# Edits to a minibinder against V-type ATP synthase subunit F

The target was V-type ATP synthase subunit F from a Thermoprotei archaeon.

Target sequence: MLVDMLASLAGKFKNKLYSIMAGGILKVVFIGDKDTVTAFRLIGIEGIVVNSPSEMESRLSEVIRERKDVGLILLSDYYATDLMERINELRLKFAIPAITIVPSRRSRGEFKVDYKEVIKSALGLKV

Starting binder: DDEEEEEAREYIAKLSEKQRKILDRSLGEGTIPEEIIEKIYKNAGEDDENREYYLRILEYGRAKSKVRPLLREMLS

Backbone model:
Amino acid sequence: MLVDMLASLAGKFKNKLYSIMAGGILKVVFIGDKDTVTAFRLIGIEGIVVNSPSEMESRLSEVIRERKDVGLILLSDYYATDLMERINELRLKFAIPAITIVPSRRSRGEFKVDYKEVIKSALGLKV
Amino acid sequence: DDEEEEEAREYIAKLSEKQRKILDRSLGEGTIPEEIIEKIYKNAGEDDENREYYLRILEYGRAKSKVRPLLREMLS
Repeated sequence: MLVDMLASLAGKFKNKLYSIMAGGILKVVFIGDKDTVTAFRLIGIEGIVVNSPSEMESRLSEVIRERKDVGLILLSDYYATDLMERINELRLKFAIPAITIVPSRRSRGEFKVDYKEVIKSALGLKV
Repeated sequence: DDEEEEEAREYIAKLSEKQRKILDRSLGEGTIPEEIIEKIYKNAGEDDENREYYLRILEYGRAKSKVRPLLREMLS
């Protein structure tokens, strides 16, 4: 009952965000290291485990080409920082899916919310 | 924090139009819904090894949602 309501609200929230594609409901996929994928799977987000930046690039391109039901791709920063040029090419080329880089479970000690750091992370700029 | 917000505005003002477009695409409404993360965290138990990580993700997403209006002010 409560779990069903949470699933319904989650679907409605995602649907509101990307409701114009593929009949109204767009999925979120996470691509990254195993530790971080596990955390996202526990909250109901499909995860693809990769073990290198090269593998992340391959799976990212594959999802964009093959998965028209995906409106948002989340990437672990553990590998994505080596791919920023490619990621930004894809961001400019495709308005959907959105591509967002998130901190991985392997990134520790720098858990301070700073607007400037958020902007730098989004652009793929190192300190 | 007003000081942090002003620093962000100055930084955004220095970005090229291409960089601002990239930032806009990164900050779209595709950030993980905070409500989902918060509910999972509340239901996962107090000793969940992932609790600290989910809080980090939540705060990161909230920060991104605060940056978006600053950027939108500066887009033509």

All structures and outcomes described here are a model's predictions, plausible but untested by experiment.

## 1. L23->H/I36->L

The mutant L23->H/I36->L ranked worse than the starting design, which remained the running best. In the binder, L23 of helix 2 had rested against target I119, and I36 of helix 3 had grazed target I43. The mutant could not be placed reliably, but polar histidine may have suited the hydrophobic contact poorly.

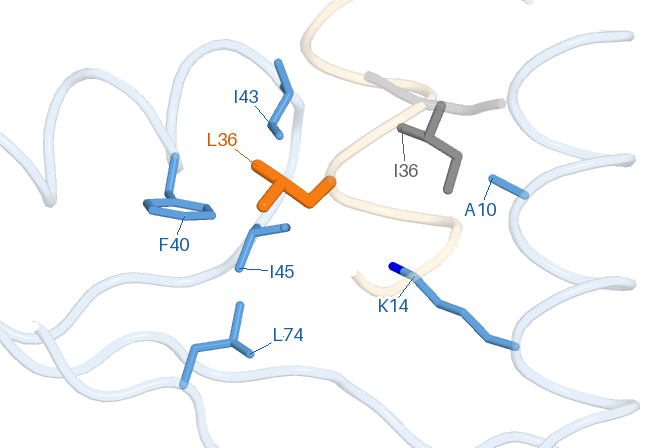
I36->L is overlaid on the earlier pose near target F40, I43 and I45, with the old side chain gray, the new one orange and target residues blue. The close-ups each come from a single predicted structure, whose polar contacts are dashed; the text follows the consensus of the predictions, so the two can differ.

## 2. E4->Q/G28->P/Y60->L

E4->Q/G28->P/Y60->L was predicted to be beneficial and became the running best. In helix 1, Q4 removed a like charge beside target D114 and hydrogen-bonded to the backbone of target Y115. Loop residue P28 reached target L72, while nearby R25 and S26 gained hydrogen bonds from their backbones to target strand residues I99 and T100. In helix 4, L60 gave up the tyrosine's bond to target S121, kept target P103 and added F111. Charge relief and a stiffer loop may both have helped.

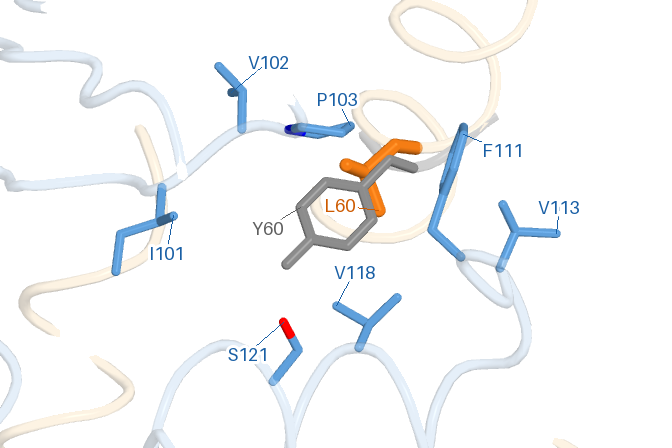
Y60->L is shown with target P103, F111 and S121.

## 3. R25->P/K39->Q/R72->L

The model ranked R25->P/K39->Q/R72->L far worse and found no dependable pose. R25, in helix 2, had bonded to the backbones of target R91 and I99. K39, in helix 3, had leaned on target I43, whereas R72 of helix 4 had no steady partner. Proline lacks an amide hydrogen and may have disrupted both helix and backbone pairing.

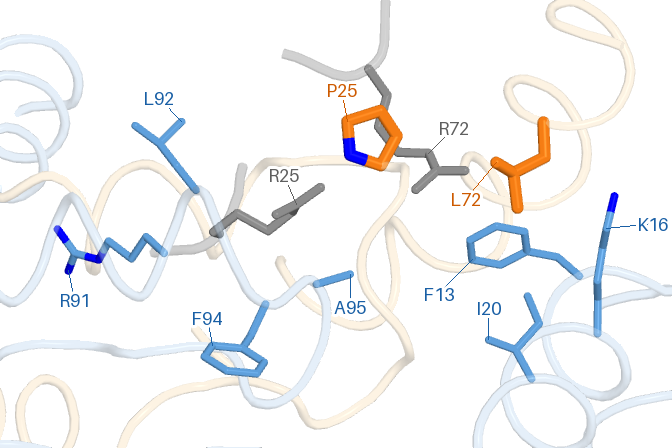
R25->P and R72->L are overlaid on the earlier pose with target K16, R91 and A95.

## 4. L15->Y/R25->V

L15->Y/R25->V was predicted to be strongly deleterious, and its placement was uncertain. Loop residue L15 had lain against target L123, where tyrosine may have been too bulky. Valine at binder position 25 could offer neither arginine's reach nor its side-chain hydrogen bonds.

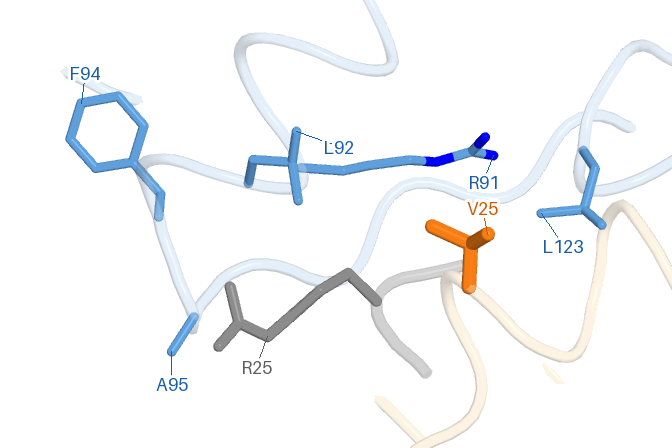
R25->V is overlaid on the earlier pose near target R91, F94 and A95.

## 5. Q4->M/I22->R/S26->N

With Q4->M/I22->R/S26->N, the design ranked far worse. M4 added contact with target K112 but lost the bond to target Y115. In helix 2, R22 left target N88 and L92 and bonded to the backbone of target L123, while N26 switched from target T100 to A122. The pose shifted, and binder K18 and K21 also left target L92, suggesting that this helix had been unseated.

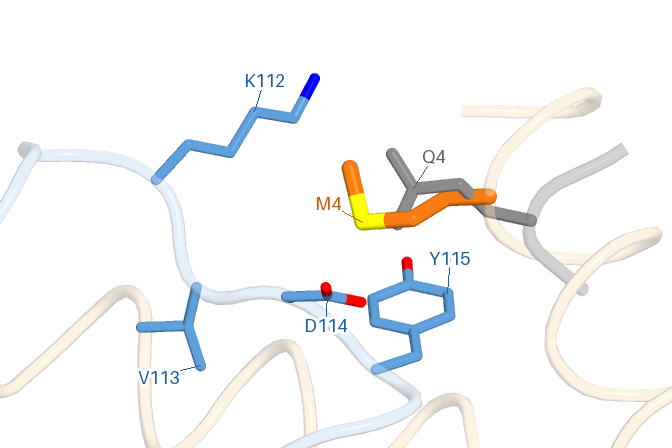
Q4->M is shown with target K112, D114 and Y115.

## 6. S26->N/E29->P/T31->F

By the model, S26->N/E29->P/T31->F was much less likely to bind. In the loop, P29 met target K16 and F31 brushed target L72 and L74. However, N26 bonded to target R91 instead of T100, R25 lost its pairing with target I99, and P28 left target L72. Separation from the target strand probably outweighed the gains.

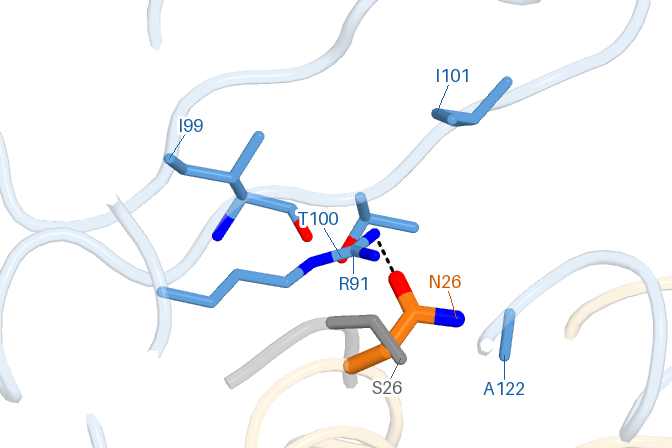
S26->N is shown with target R91, T100 and A122.

## 7. E29->R/I36->V/E49->G

E29->R/I36->V/E49->G was predicted to be neutral and was not kept. R29 only skimmed target A95 and A98, and position 49 in helix 4 stayed marginal to target R105. V36 lay against target I43 instead of I45, apparently an even hydrophobic trade.

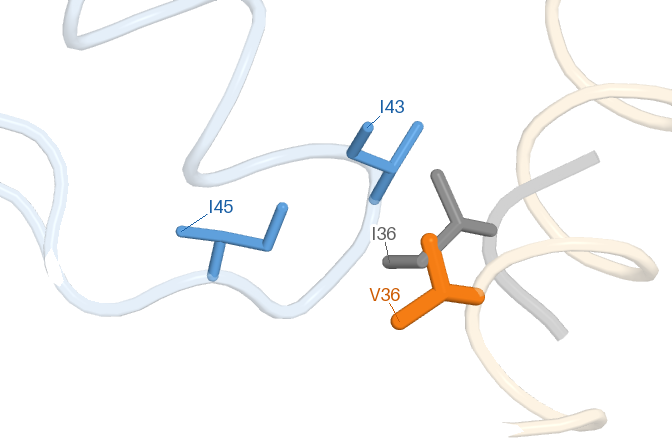
I36->V is shown with target I43 and I45.

## 8. N43->I/L75->M

N43->I/L75->M ranked better, and both edits were carried forward. In helix 3, the asparagine had hardly reached target L42 and I43, whereas isoleucine settled against both. Binder R56 also gained bonds to the backbones of target G109 and F111. Since position 75 in helix 4 made no lasting contact before or after, the new hydrophobic match was the likelier cause.

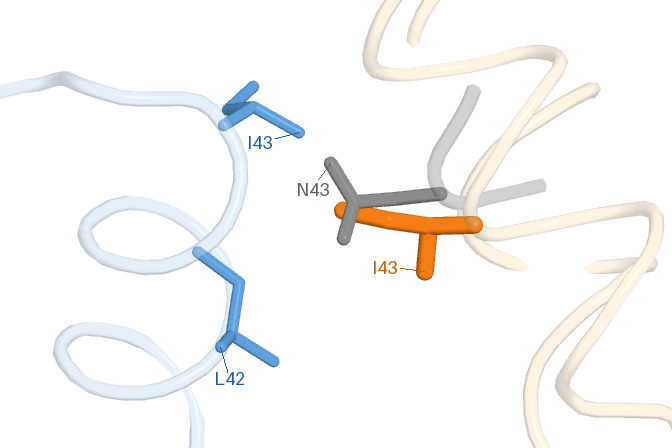
Binder N43->I is shown with target L42 and I43.

## 9. L15->F/E29->S/V67->S

The prediction for L15->F/E29->S/V67->S was strongly deleterious, with no trustworthy pose. E29 had lacked a steady partner, but V67 of helix 4 had nestled among target Y115, V118 and I119, a nonpolar patch ill suited to serine. Phenylalanine might also have crowded the contact with target L123.

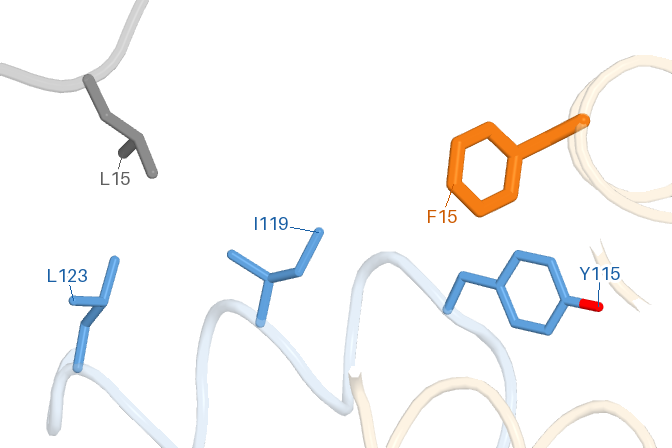
L15->F is overlaid on the earlier pose near target Y115, I119 and L123.

## 10. E29->D/A63->V

E29->D/A63->V ranked far worse than the running best. Position 29 remained unengaged. In helix 4, V63 extended alanine's contact with target Y115 to V113 and V118, yet binder R56 lost its bonds to target G109 and F111. The branched side chain may have wedged apart a close fit.

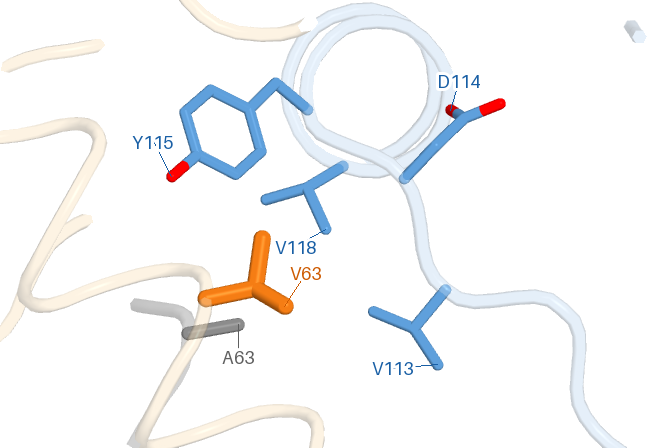
A63->V is shown with target V113, Y115 and V118.

## 11. L27->I/I36->V

The model judged L27->I/I36->V less likely to bind. Loop residue 27 lost its light touch on target T100, and the shorter V36 only grazed target I43. Binder R56 and I57 also lost interactions with target F111, so several small losses may have accumulated.

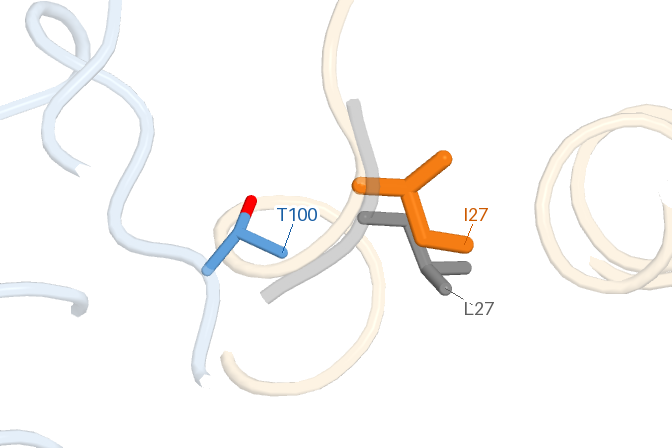
L27->I is shown with target T100.

## 12. R25->Q/I40->L

R25->Q/I40->L was predicted to be deleterious. Q25 bonded to the backbones of target F94, P97 and I99, but no longer to that of R91. In helix 3, L40 still met target I43. The pose shifted, however, and binder I43 came away from target L42 and I43, a plausible cost that could not be assigned to either edit.

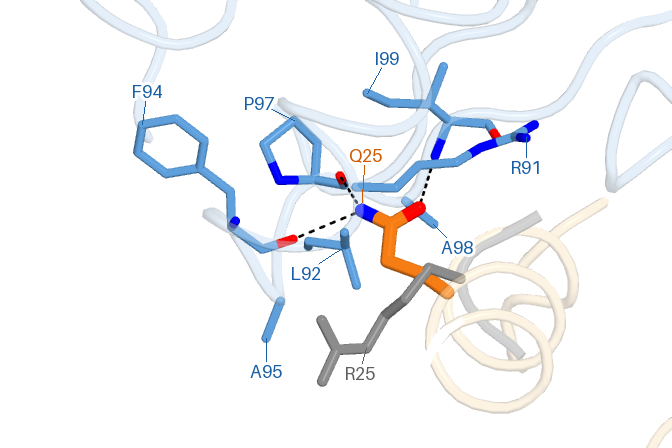
R25->Q is shown with target R91, F94, P97 and I99.

## 13. A8->I/K21->R

The mutant A8->I/K21->R ranked worse. I8 in helix 1 and R21 in helix 2 kept their respective target partners, Y115 and L92, but the binder moved and its Q4 lost the bond to target Y115. Extra bulk against that tyrosine may have displaced helix 1.

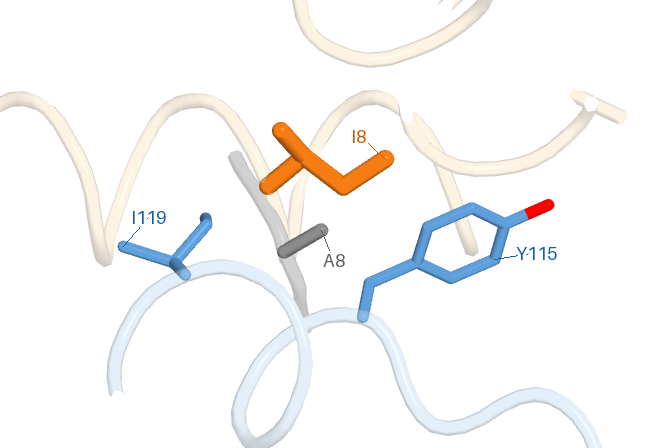
A8->I is shown with target Y115 and I119.

## 14. E29->P/T31->P

E29->P/T31->P was more likely to bind, by the model, and became the running best. These previously unengaged loop positions only brushed target L17, Y18 and A98. Nearby, R25 gained a bond to the backbone of target L92 and S26 met target R91, although P28 left target L72. The prolines may have acted mainly by restricting the loop's shape.

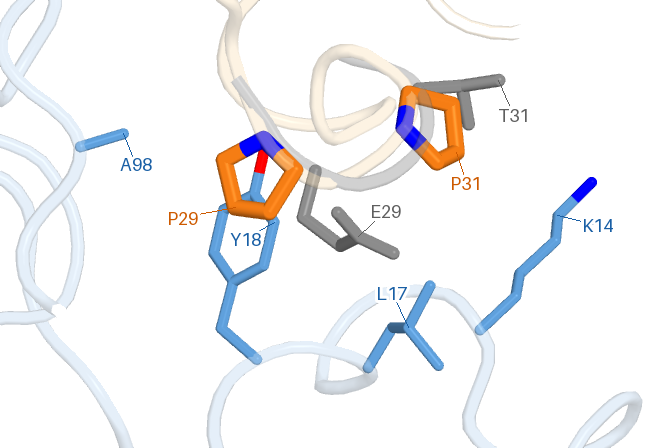
E29->P and T31->P are shown with target L17, Y18 and A98.

## 15. K21->E/S26->N/K64->H

K21->E/S26->N/K64->H ranked far worse. E21 lost contact with target L92, and N26 again traded the bond to target T100 for one to R91. In helix 4, H64 retained target T100 and added V118. All three mutants carrying N26 had lost the same bond and fared badly, which implicated asparagine without isolating it.

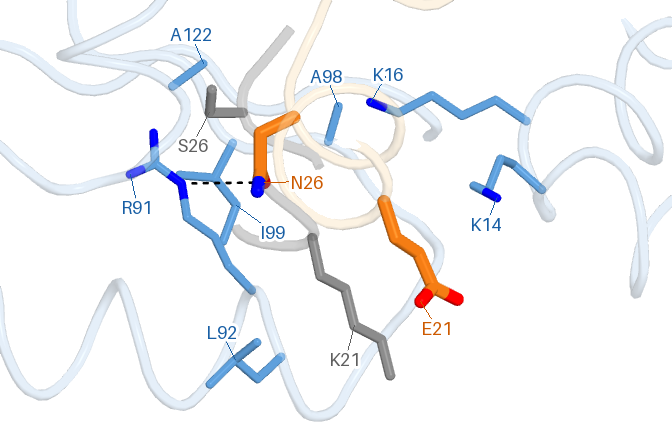
S26->N and K21->E are shown with target R91, L92 and A122.

## 16. D47->I/N50->F/K64->H

D47->I/N50->F/K64->H was predicted to be beneficial, and all three edits were kept. In helix 4, F50 replaced a hydrogen bond to target R105 with packing across target T38, A39, L42 and R105, while binder E49 gained a salt bridge to that arginine. Loop residue 47 stayed unengaged, and H64 loosened contact with target T100. Burial of the aromatic ring probably helped offset the loss of R56's bonds to target G109 and F111.

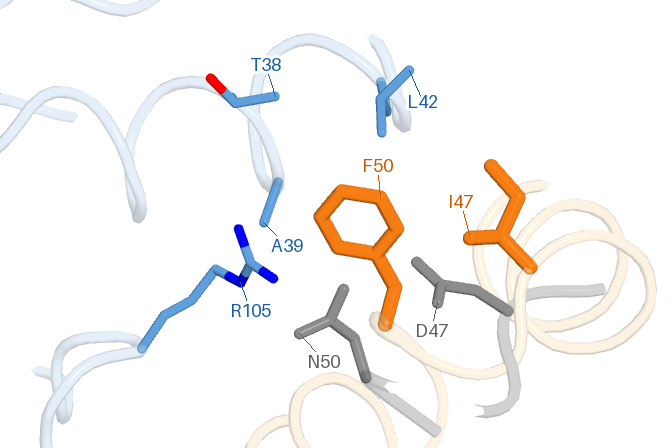
N50->F and D47->I are shown with target T38, A39, L42 and R105.

## 17. Y11->F/I22->Q

Y11->F/I22->Q ranked about the same, so the running best stood. In helix 1, F11 kept target K116, I119 and K120 and added L125, suggesting that the hydroxyl was dispensable. Q22 held target N88 and L92 but lost L123. The two effects may have been small or may have cancelled.

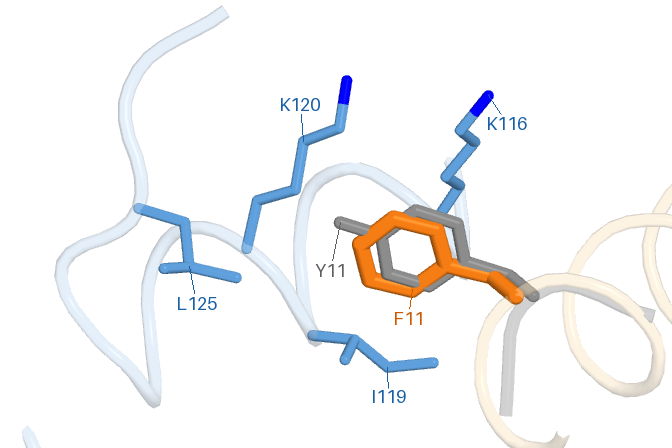
Y11->F is shown with target K116, I119, K120 and L125.

## 18. R25->Q/G30->E/E59->A

The prediction for R25->Q/G30->E/E59->A was neutral, and the edits were not kept. Q25 preserved the pairing with target I99 and bonded to the backbones of target F94 and A95 instead of R91, apparently an adequate substitute here. Loop residue 30 remained free, and A59 in helix 4 exchanged contact with target V113 for a faint one with F111.

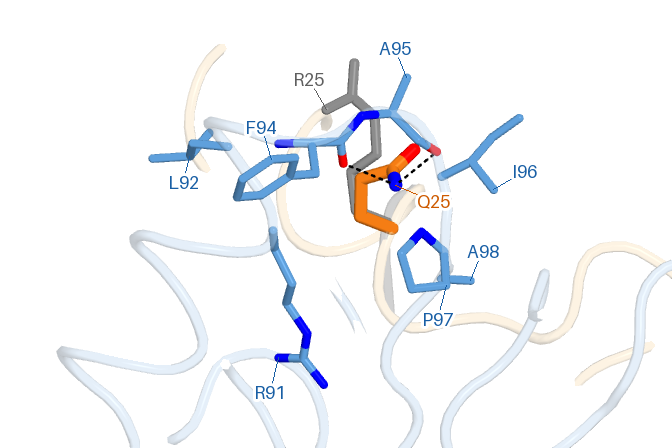
R25->Q is shown with target R91, F94 and A95.

## The final design and what the target favored

The best design was mutant 16, which ranked far better than the start and had a confidently predicted interface. It carried E4->Q/G28->P/E29->P/T31->P/N43->I/D47->I/N50->F/Y60->L/K64->H/L75->M.

Final binder: DDEQEEEAREYIAKLSEKQRKILDRSLPPGPIPEEIIEKIYKIAGEIDEFREYYLRILELGRAHSKVRPLLREMMS

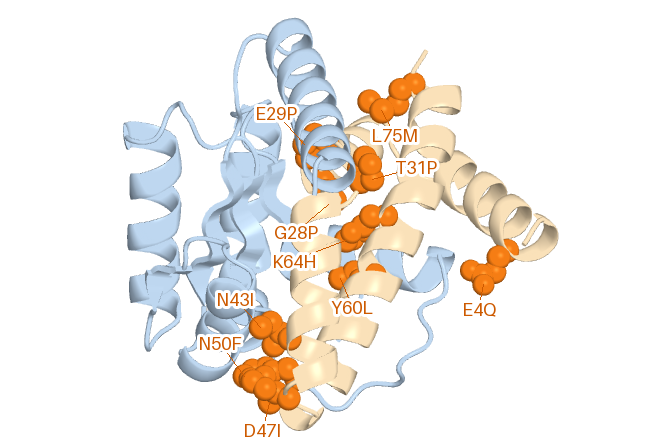
The final complex is shown with the target pale blue, the binder pale orange and side chains that differ from the start as orange spheres.

The predictions favored nonpolar cover for two target helices. Binder A8, Y11, I12, L15, L23, A63 and V67 covered the one bearing Y115, I119 and L123. Binder I36, I40, I43, F50, Y53 and Y54 covered the one bearing A39, L42 and I43, where hydrophobic replacements for asparagine accompanied two improvements.

Among polar contacts, the model favored backbone hydrogen bonds from binder positions 25 and 26 to target I99 and T100, with a long hydrogen-bonding side chain at 25, serine at 26 and a proline-rich loop following. Better designs also placed neutral Q4 near target D114 and paired acidic E49 with target R105.

Because edits always came in groups, single-residue lessons remained inferences. With that caution, the predictions argued against enlarging the binder's alanines at 8 and 63, aromatics at 15, polar residues at 23 and 67, proline or valine at 25, asparagine at 26, and edits that drew helix 2 away from target L92.